# Pairing a minibinder with a thioesterase strand

A strand on a protein's surface poses an awkward chemical problem. Its backbone offers hydrogen bonds that water already satisfies, while the greasy side chains nearby need a close-fitting cover. A binder has to serve both without stranding polar groups away from water.

Our target is a thioesterase domain-containing protein from Halioxenophilus aromaticivorans, and our binder has 70 residues. The structures here are models, and every effect on binding is computed from them rather than measured.

The target sequence: MVVGVVEDWFSEALNWSFQEMHLEHKLGVPTVSIECQFQSACRIGDTIDFSLTLAHLGNSSCTVHIVAQCQDRPVFDTKNILVLTELSAEALVSRPFPESYREKMKPYLEG

The starting binder: GDEEVIEVVKKMLENPEEGSLTITDDFPDGRSKLVFKDKDGEVLVEKDFEASPELRDRILRIIFDRYIRR

Backbone model:
């Protein structure tokens, strides 16, 4: 679910599918840290809303902030740190986000 | 291994309160660390395991099944 939200965001908001990233660019965006805060469960019949923002955008990394709410109650809140990396490296080798994609990411920054 | 980590997560969620779960990868060693904290930030569980995107997905699905129904 949360992984699918991030993948959908890359594809739809950035026009940069994971398939294109992996196969054409030889890059990936492994998650290096997840912090999940959970508060309450949804009730039967509740509508679940997801929102996605960026808590941080660095040269080679970003922090994706995903909030799930049922009606007006918070259900959980996650912050995922992603690092753009070369797929061929034996160790994690980061790469800066290409400028065209970085520009598409900026509108999602919080604040 | 992986099943030991899954059992830890399941046990912690039997009585869910407000809290947090952090999973951080140590790329040079290929290890991950799971830290479960209560609402006050006190560490309740700290567990090291072999890094695995598949295990991380399993952990998240267990949490989401507990808190979100589709």
């Amino acid at each position: 679910m949360v992984v699918g939200v991030v993948e959908d965001w890359f594809s739809e908001a950035l026009n940069w599918s994971f398939q294109e990233m992996h196969l054409e660019h030889k890059l990936g965006v492994p998650t290096v840290s997840i912090e999940c805060q959970f508060q309450s469960a949804c009730r039967i019949g509740d509508t679940i809303d997801f929102s996605l923002t960026l808590a941080h955008l660095g040269n080679s990394s970003c922090t994706v902030h995903i909030v799930a709410q049922c009606q007006d109650r918070p259900v959980f809140d996650t912050k995922n740190i992603l690092v753009l990396t070369e797929l061929s490296a034996e160790a994690l080798v980061s790469r800066p986000f290409p400028e065209s994609y970085r520009e598409k990411m900026k509108p999602y920054l919080e604040g | 291994g992986d099943e030991e980590v899954i059992e830890v997560v399941k046990k912690m969620l039997e009585n869910p309160e407000e809290g947090s779960l952090t999973i951080t990868d140590d790329f040079p060693d290929g290890r991950s660390k799971l830290v479960f904290k209560d609402k006050d930030g006190e560490v309740l569980v700290e567990k090291d395991f072999e890094a695995s995107p598949e295990l991380r997905d399993r952990i998240l699905r267990i949490i989401f099944d507990r808190y979100i129904r589709r």

At the outset, the binder's first strand pairs with the target's Val32, Ile34, Cys36 and Phe38. Its second helix and tail reach toward the target's N-terminus, Phe76 and the loop around Cys42. Swaps always refer to the binder, and each mutant is built on the baseline, the best design so far.

## Ile23Asp + Arg69Lys + Arg70His

Would you keep this mutant or drop it? Drop it; predicted binding suffers. No reliable pose emerges, so its contacts are unknown. Ile23 pairs with the target's Ile34, and a charge beside that greasy residue may be costly. The two arginines make little or no contact, but their swaps can't be cleared of blame.

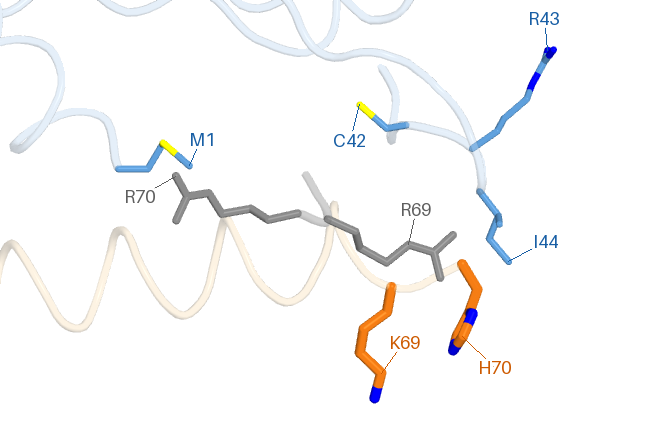
Arg69Lys and Arg70His overlaid on the baseline pose near target Met1, Cys42, Arg43 and Ile44, with old side chains gray, new ones orange and target residues blue. In every panel, a dashed line is a polar contact in that particular model; the text goes by what most predictions agree on, which may be fewer bonds.

## Leu13Val + Phe64Glu + Arg69Asn

Does this trio give better affinity than the baseline? No, predicted affinity is about equal. Val13 loses leucine's contact with the target's Phe38. Glu64 gives up the ring's packing on target Val2 and Phe76, but keeps Met1 and hydrogen-bonds to the Val2 backbone. Asn69 only grazes the target. Gains and losses may cancel, and the baseline stands.

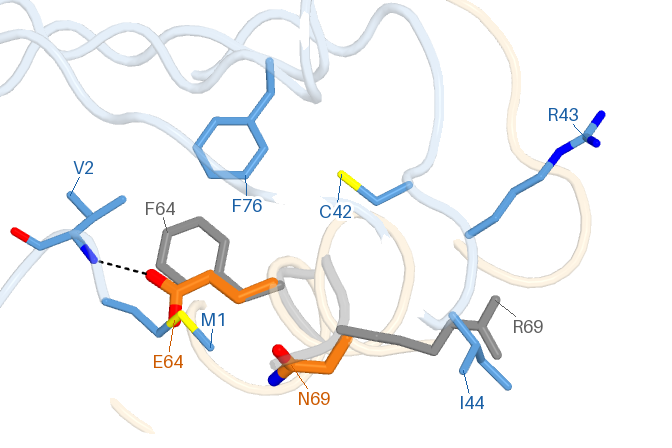
Phe64Glu and Arg69Asn near target Met1, Val2, Ile44 and Phe76.

## Glu18Phe + Arg66Pro + Tyr67Glu

Do these swaps make the binder less effective? Yes, it is predicted to bind less well, with no dependable pose, so we drop them. In the baseline, Glu18 rests on the target's Gln39, and Tyr67 covers Phe38, Ser40 and Ala41. Losing either could hurt, as could a proline constraining the tail.

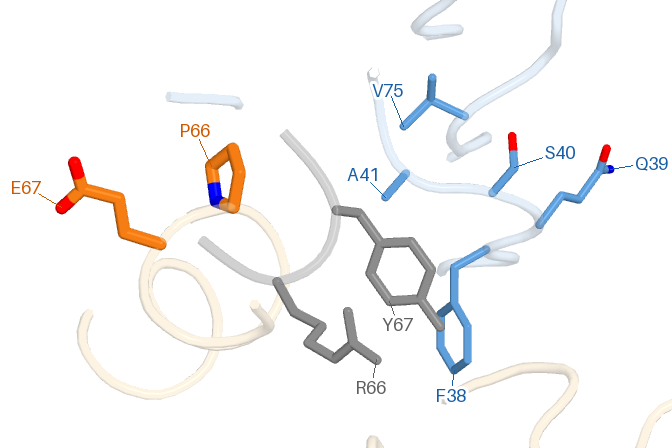
Arg66Pro and Tyr67Glu overlaid on the baseline pose near target Phe38, Gln39, Ser40 and Ala41.

## Phe27Tyr + Ile63Val + Phe64Glu

If built, would this mutant beat the baseline at binding? Most likely, the models say, and it becomes the new baseline. Tyr27 keeps its hold on the target's Val32 and Leu92, while Val63 settles against Phe38, which isoleucine only brushed. Glu64 hydrogen-bonds to the backbone of target Met1 and Val2 while packing on both and on Phe76.

A carboxylate suits the exposed backbone NH groups at a chain's start. Still, Glu64 also appeared in a neutral mutant, so it can't take sole credit.

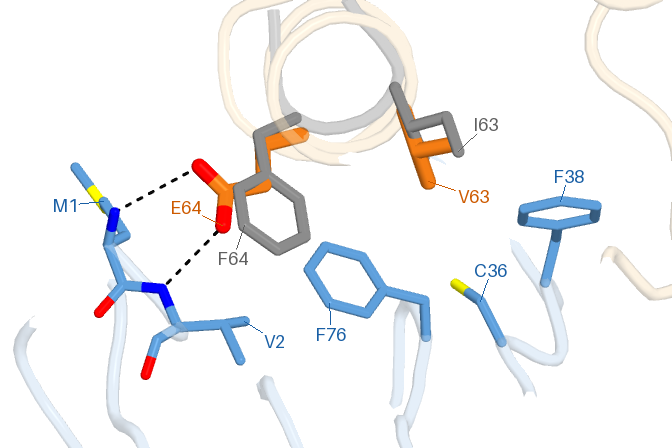
Ile63Val and Phe64Glu near target Met1, Val2, Phe38 and Phe76.

## Leu21Ile

We need a binder at least as good as the baseline; does Leu21Ile qualify? Yes, it is predicted to match it, though a tie isn't carried forward. Both residues pair with the backbone of the target's Cys36 and pack on Phe38, so either hydrophobic shape seems to serve.

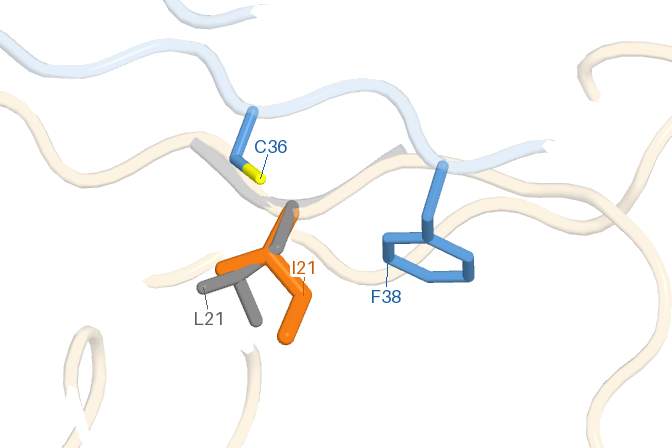
Leu21Ile beside target Cys36 and Phe38.

## Glu17Phe + Gly19Val + Arg70Gln

Is it fair to say this mutant outperforms the baseline? No, its predicted binding is far worse, and we discard it. Phe17 gains packing on the target's Phe38, Gln39 and Ser40, and Gln70 makes only glancing contact. But Val19 loses glycine's backbone hydrogen bond to target Phe38. A branched side chain may not fit where the paired strand begins.

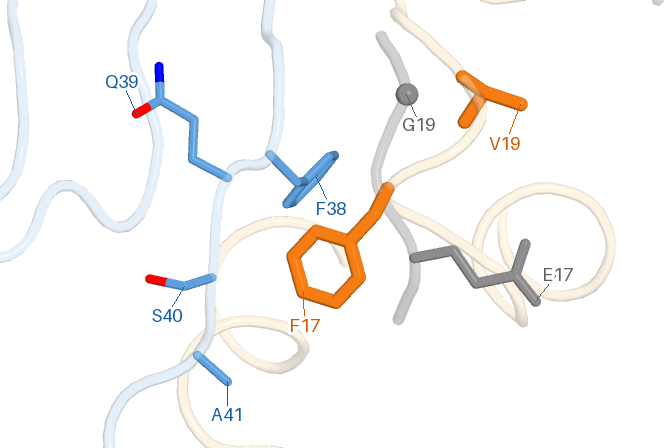
Glu17Phe and Gly19Val near target Phe38, Gln39, Ser40 and Ala41.

## Arg56Gln + Ile68Leu + Arg69Asn

Would you keep these three? Keep them; predicted binding improves, giving a new baseline. Gln56 preserves arginine's hydrogen bond to the target's Thr31 backbone and its packing on Ile34. Leu68 holds target Ile48 and Phe76 but lets go of Phe50, while Asn69 comes to rest on Cys42. The tail may sit more comfortably, though no swap is isolated.

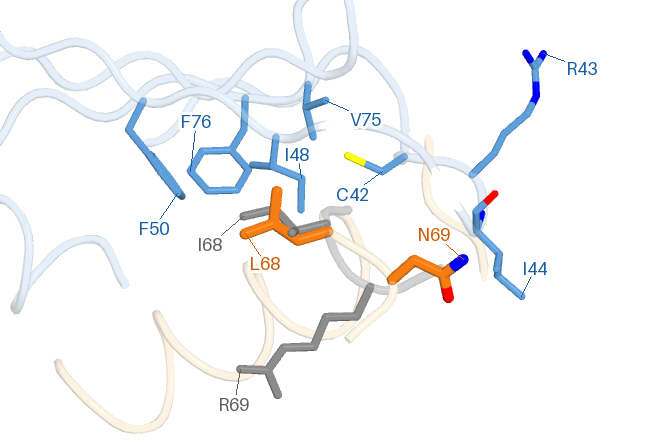
Ile68Leu and Arg69Asn near target Cys42, Ile48, Phe50 and Phe76.

## Pro16His + Asp29Arg + Arg61Ser

Does this combination raise affinity above the baseline's? Yes, predicted affinity is better, and all three swaps carry forward. The contacts don't explain why. Binder positions 29 and 61 make no steady contact before or after, and His16 trades proline's packing on the target's Ala41 for a faint touch on Phe38.

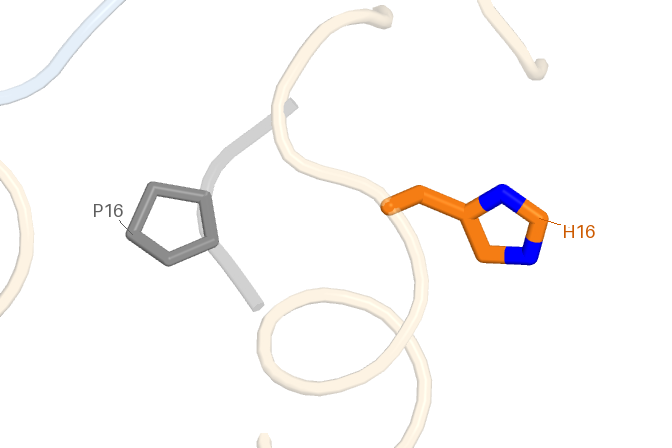
Pro16His, with the old binder overlaid on the new pose and no target residue close enough to draw.

## Glu18His + Tyr67Trp + Arg70Ile

Is this mutant less effective at binding? Yes, far less in the prediction, so the baseline stays. His18 still meets the target's Gln39, and Ile70 picks up Met1. Trp67 adds a hydrogen bond to the target's Gln39 backbone but loses tyrosine's packing on Ser40, Val75 and Phe76. The larger ring may fit poorly, or Glu18's charge may be missed.

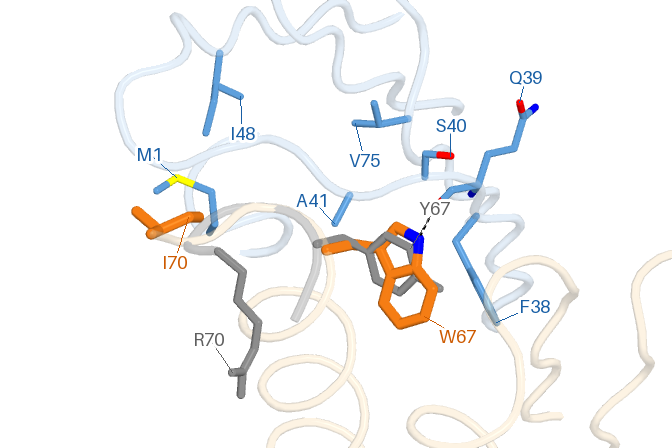
Tyr67Trp and Arg70Ile near target Met1, Phe38, Gln39 and Val75.

## Asp25Asn

Would an Asp25Asn binder, once made, beat the baseline? Most likely yes, going by the prediction, and it takes over. Asn25 keeps the backbone pairing and packing with the target's Val32 and adds a hydrogen bond to the Thr31 backbone. The binder's Tyr27 now reaches that backbone too, and packs on target Pro30.

This lone swap earns the credit. An amide can donate a hydrogen bond to a carbonyl, whereas a charged aspartate cannot, which plausibly explains the gain.

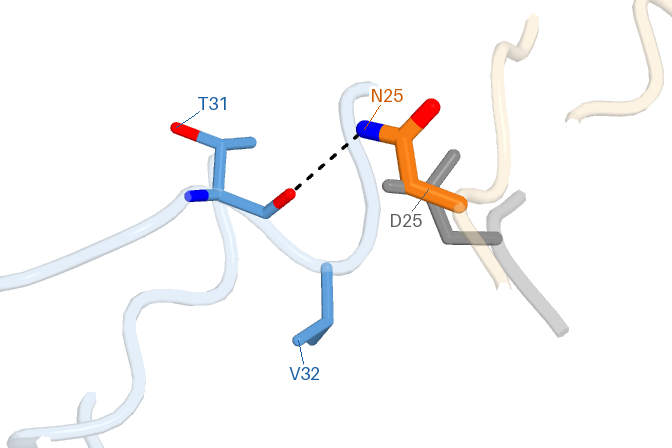
Asp25Asn beside target Thr31 and Val32.

## Ile23Val + Leu68Asn + Arg70Glu

Does this mutant clear the bar of matching the baseline? No, predicted binding falls short, and we leave it behind. Val23 keeps its backbone pairing with the target's Ile34 but no longer packs against it. Asn68 loses target Ile48 and Phe76, and Glu70 loses Met1. Shorter or more polar side chains probably leave these greasy surfaces uncovered.

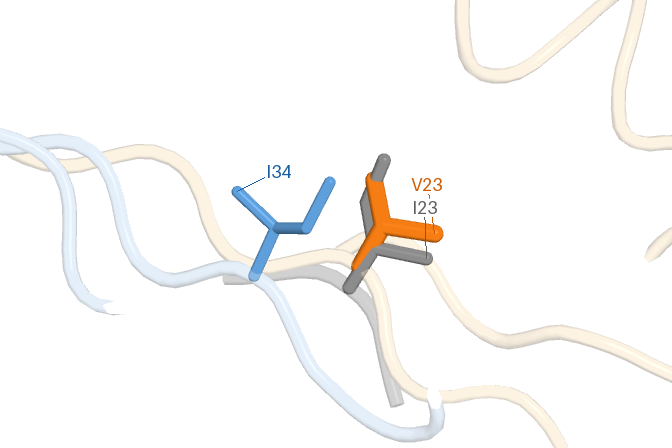
Ile23Val beside target Ile34.

## Val5Ile

Can we say Val5Ile outperforms the baseline? No, predicted binding is on par, so valine stays. This position in the binder's first helix makes no steady target contact with either side chain.

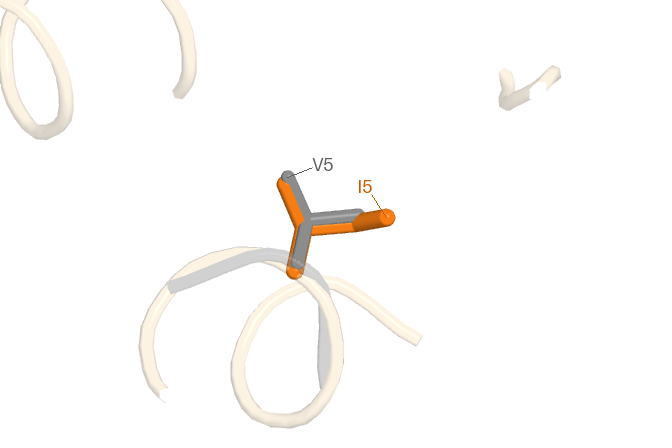
Val5Ile, with no target residue close enough to draw.

## Leu13Val + Leu21Ile + Tyr67Arg

Keep this set or drop it? Keep it; modeled binding improves, and it becomes the baseline. Val13 still packs on the target's Phe38, and Ile21 still pairs with Cys36. Arg67 leaves tyrosine's site around target Phe38 and Phe76 to lie along Cys42, Arg43 and Ile44.

The binder's Leu68 now supplies the backbone bond to target Cys42, and Val63 gains packing on Cys36 and Phe38. This rearranged tail is a tempting explanation, since the other two swaps appeared in neutral mutants, but arginine isn't tested alone.

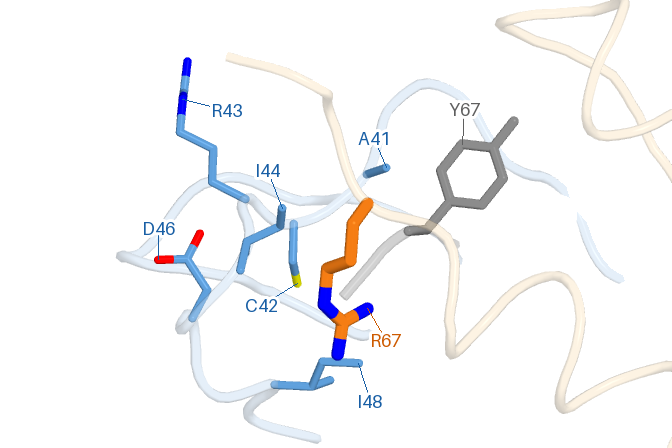
Tyr67Arg, with the old binder overlaid on the new pose, near target Cys42, Arg43, Ile44 and Asp46.

## Asn25Asp + Glu64Phe + Leu68Ile

Do these swaps bring better affinity? No, predicted affinity is far poorer, and we reject them. Asp25 loses the hydrogen bond to the target's Thr31. Phe64 gains packing on target Phe50 and Ala68 but loses the bond to Val2, while Ile68 forfeits the backbone bond to Cys42. Extra hydrophobic contact apparently can't repay those polar losses.

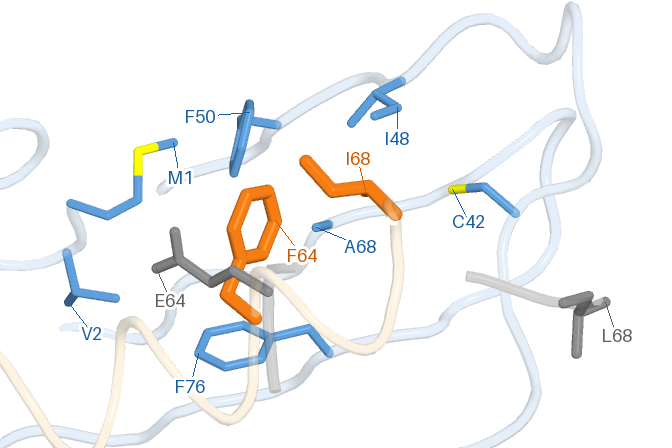
Glu64Phe and Leu68Ile near target Met1, Val2, Cys42, Phe50 and Phe76.

## Thr22Asp + Leu60Phe + Arg70Trp

Do these changes leave the binder less effective? Yes, predicted binding weakens, so none is kept. Phe60 extends from the target's Ile34 to Cys36, and Trp70 finds Phe50, but the binder's Val63 loses target Cys36 and Phe76. Asp22 also presses against the target's like-charged Glu35. Crowding or repulsion could be responsible.

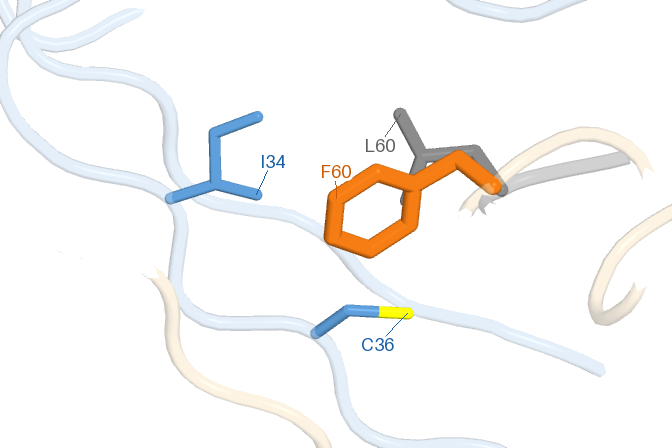
Leu60Phe beside target Ile34 and Cys36.

## Glu17Gln + Ile21Lys + Glu64Val

Would this mutant beat the baseline if built? Probably not; it is predicted to fall far short, and we set it aside. The pose shifts, with Lys21 pairing with the target's Phe38 instead of Cys36 and the binder's Gly19 losing its partner. Val64 abandons target Met1, Val2 and Phe76, while Gln17 has no steady contact. The strand seems to have slipped out of register.

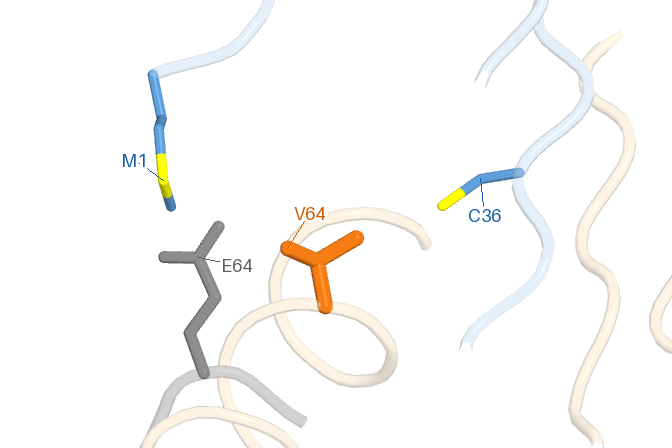
Glu64Val, with the old binder overlaid on the new pose, near target Met1 and Cys36.

## Glu18Leu

Is Glu18Leu at least as good as the baseline? No, predicted binding is far worse, so glutamate stays. Leu18 packs on the target's Phe38 instead of Gln39, the pose shifts, and the binder's own Phe36 loses contact with Phe38. A greasy residue here may compete for that ring. The mutants carrying phenylalanine or histidine at this position also fared poorly, consistent with a preference for glutamate.

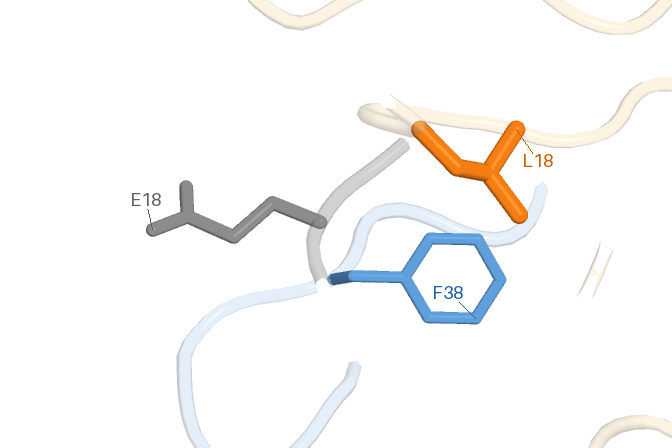
Glu18Leu, with the old binder overlaid on the new pose, beside target Phe38.

## What this target wants

The best design is the baseline established by Leu13Val + Leu21Ile + Tyr67Arg. It has a confidently modeled interface and is predicted to bind far better than the start.

Its sequence: GDEEVIEVVKKMVENHEEGSITITNDYPRGRSKLVFKDKDGEVLVEKDFEASPELQDRILSIVEDRRLNR

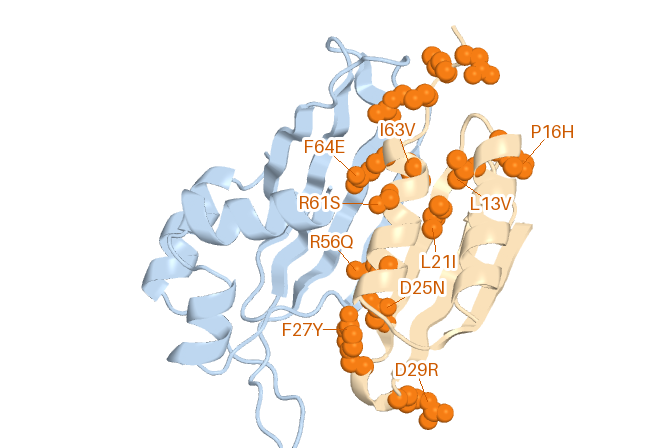
The final complex, with the target pale blue, the binder pale orange and side chains that differ from the start as orange spheres.

The predictions favor a strand held in register, with binder Gly19, Ile21, Ile23 and Asn25 paired to target Phe38, Cys36, Ile34 and Val32. Within it, they favor glycine at 19, leucine or isoleucine at 21, and isoleucine at 23. The clearest preferences lie at its ends: glutamate at 18 against target Gln39, and an amide at 25 to reach the Thr31 backbone.

Elsewhere the evidence comes from combined swaps. The models favor modest hydrophobic side chains at binder positions 13, 60 and 63 over target Phe38, Ile34 and Cys36, with Tyr27 beside target Pro30. They also favor Glu64 at the target's N-terminus, and Arg67 and Leu68 along its Cys42 loop.

What they discourage is a greasy residue at 18, charge at 21 or 23, and added bulk that comes at the expense of hydrogen bonds to the target's backbone.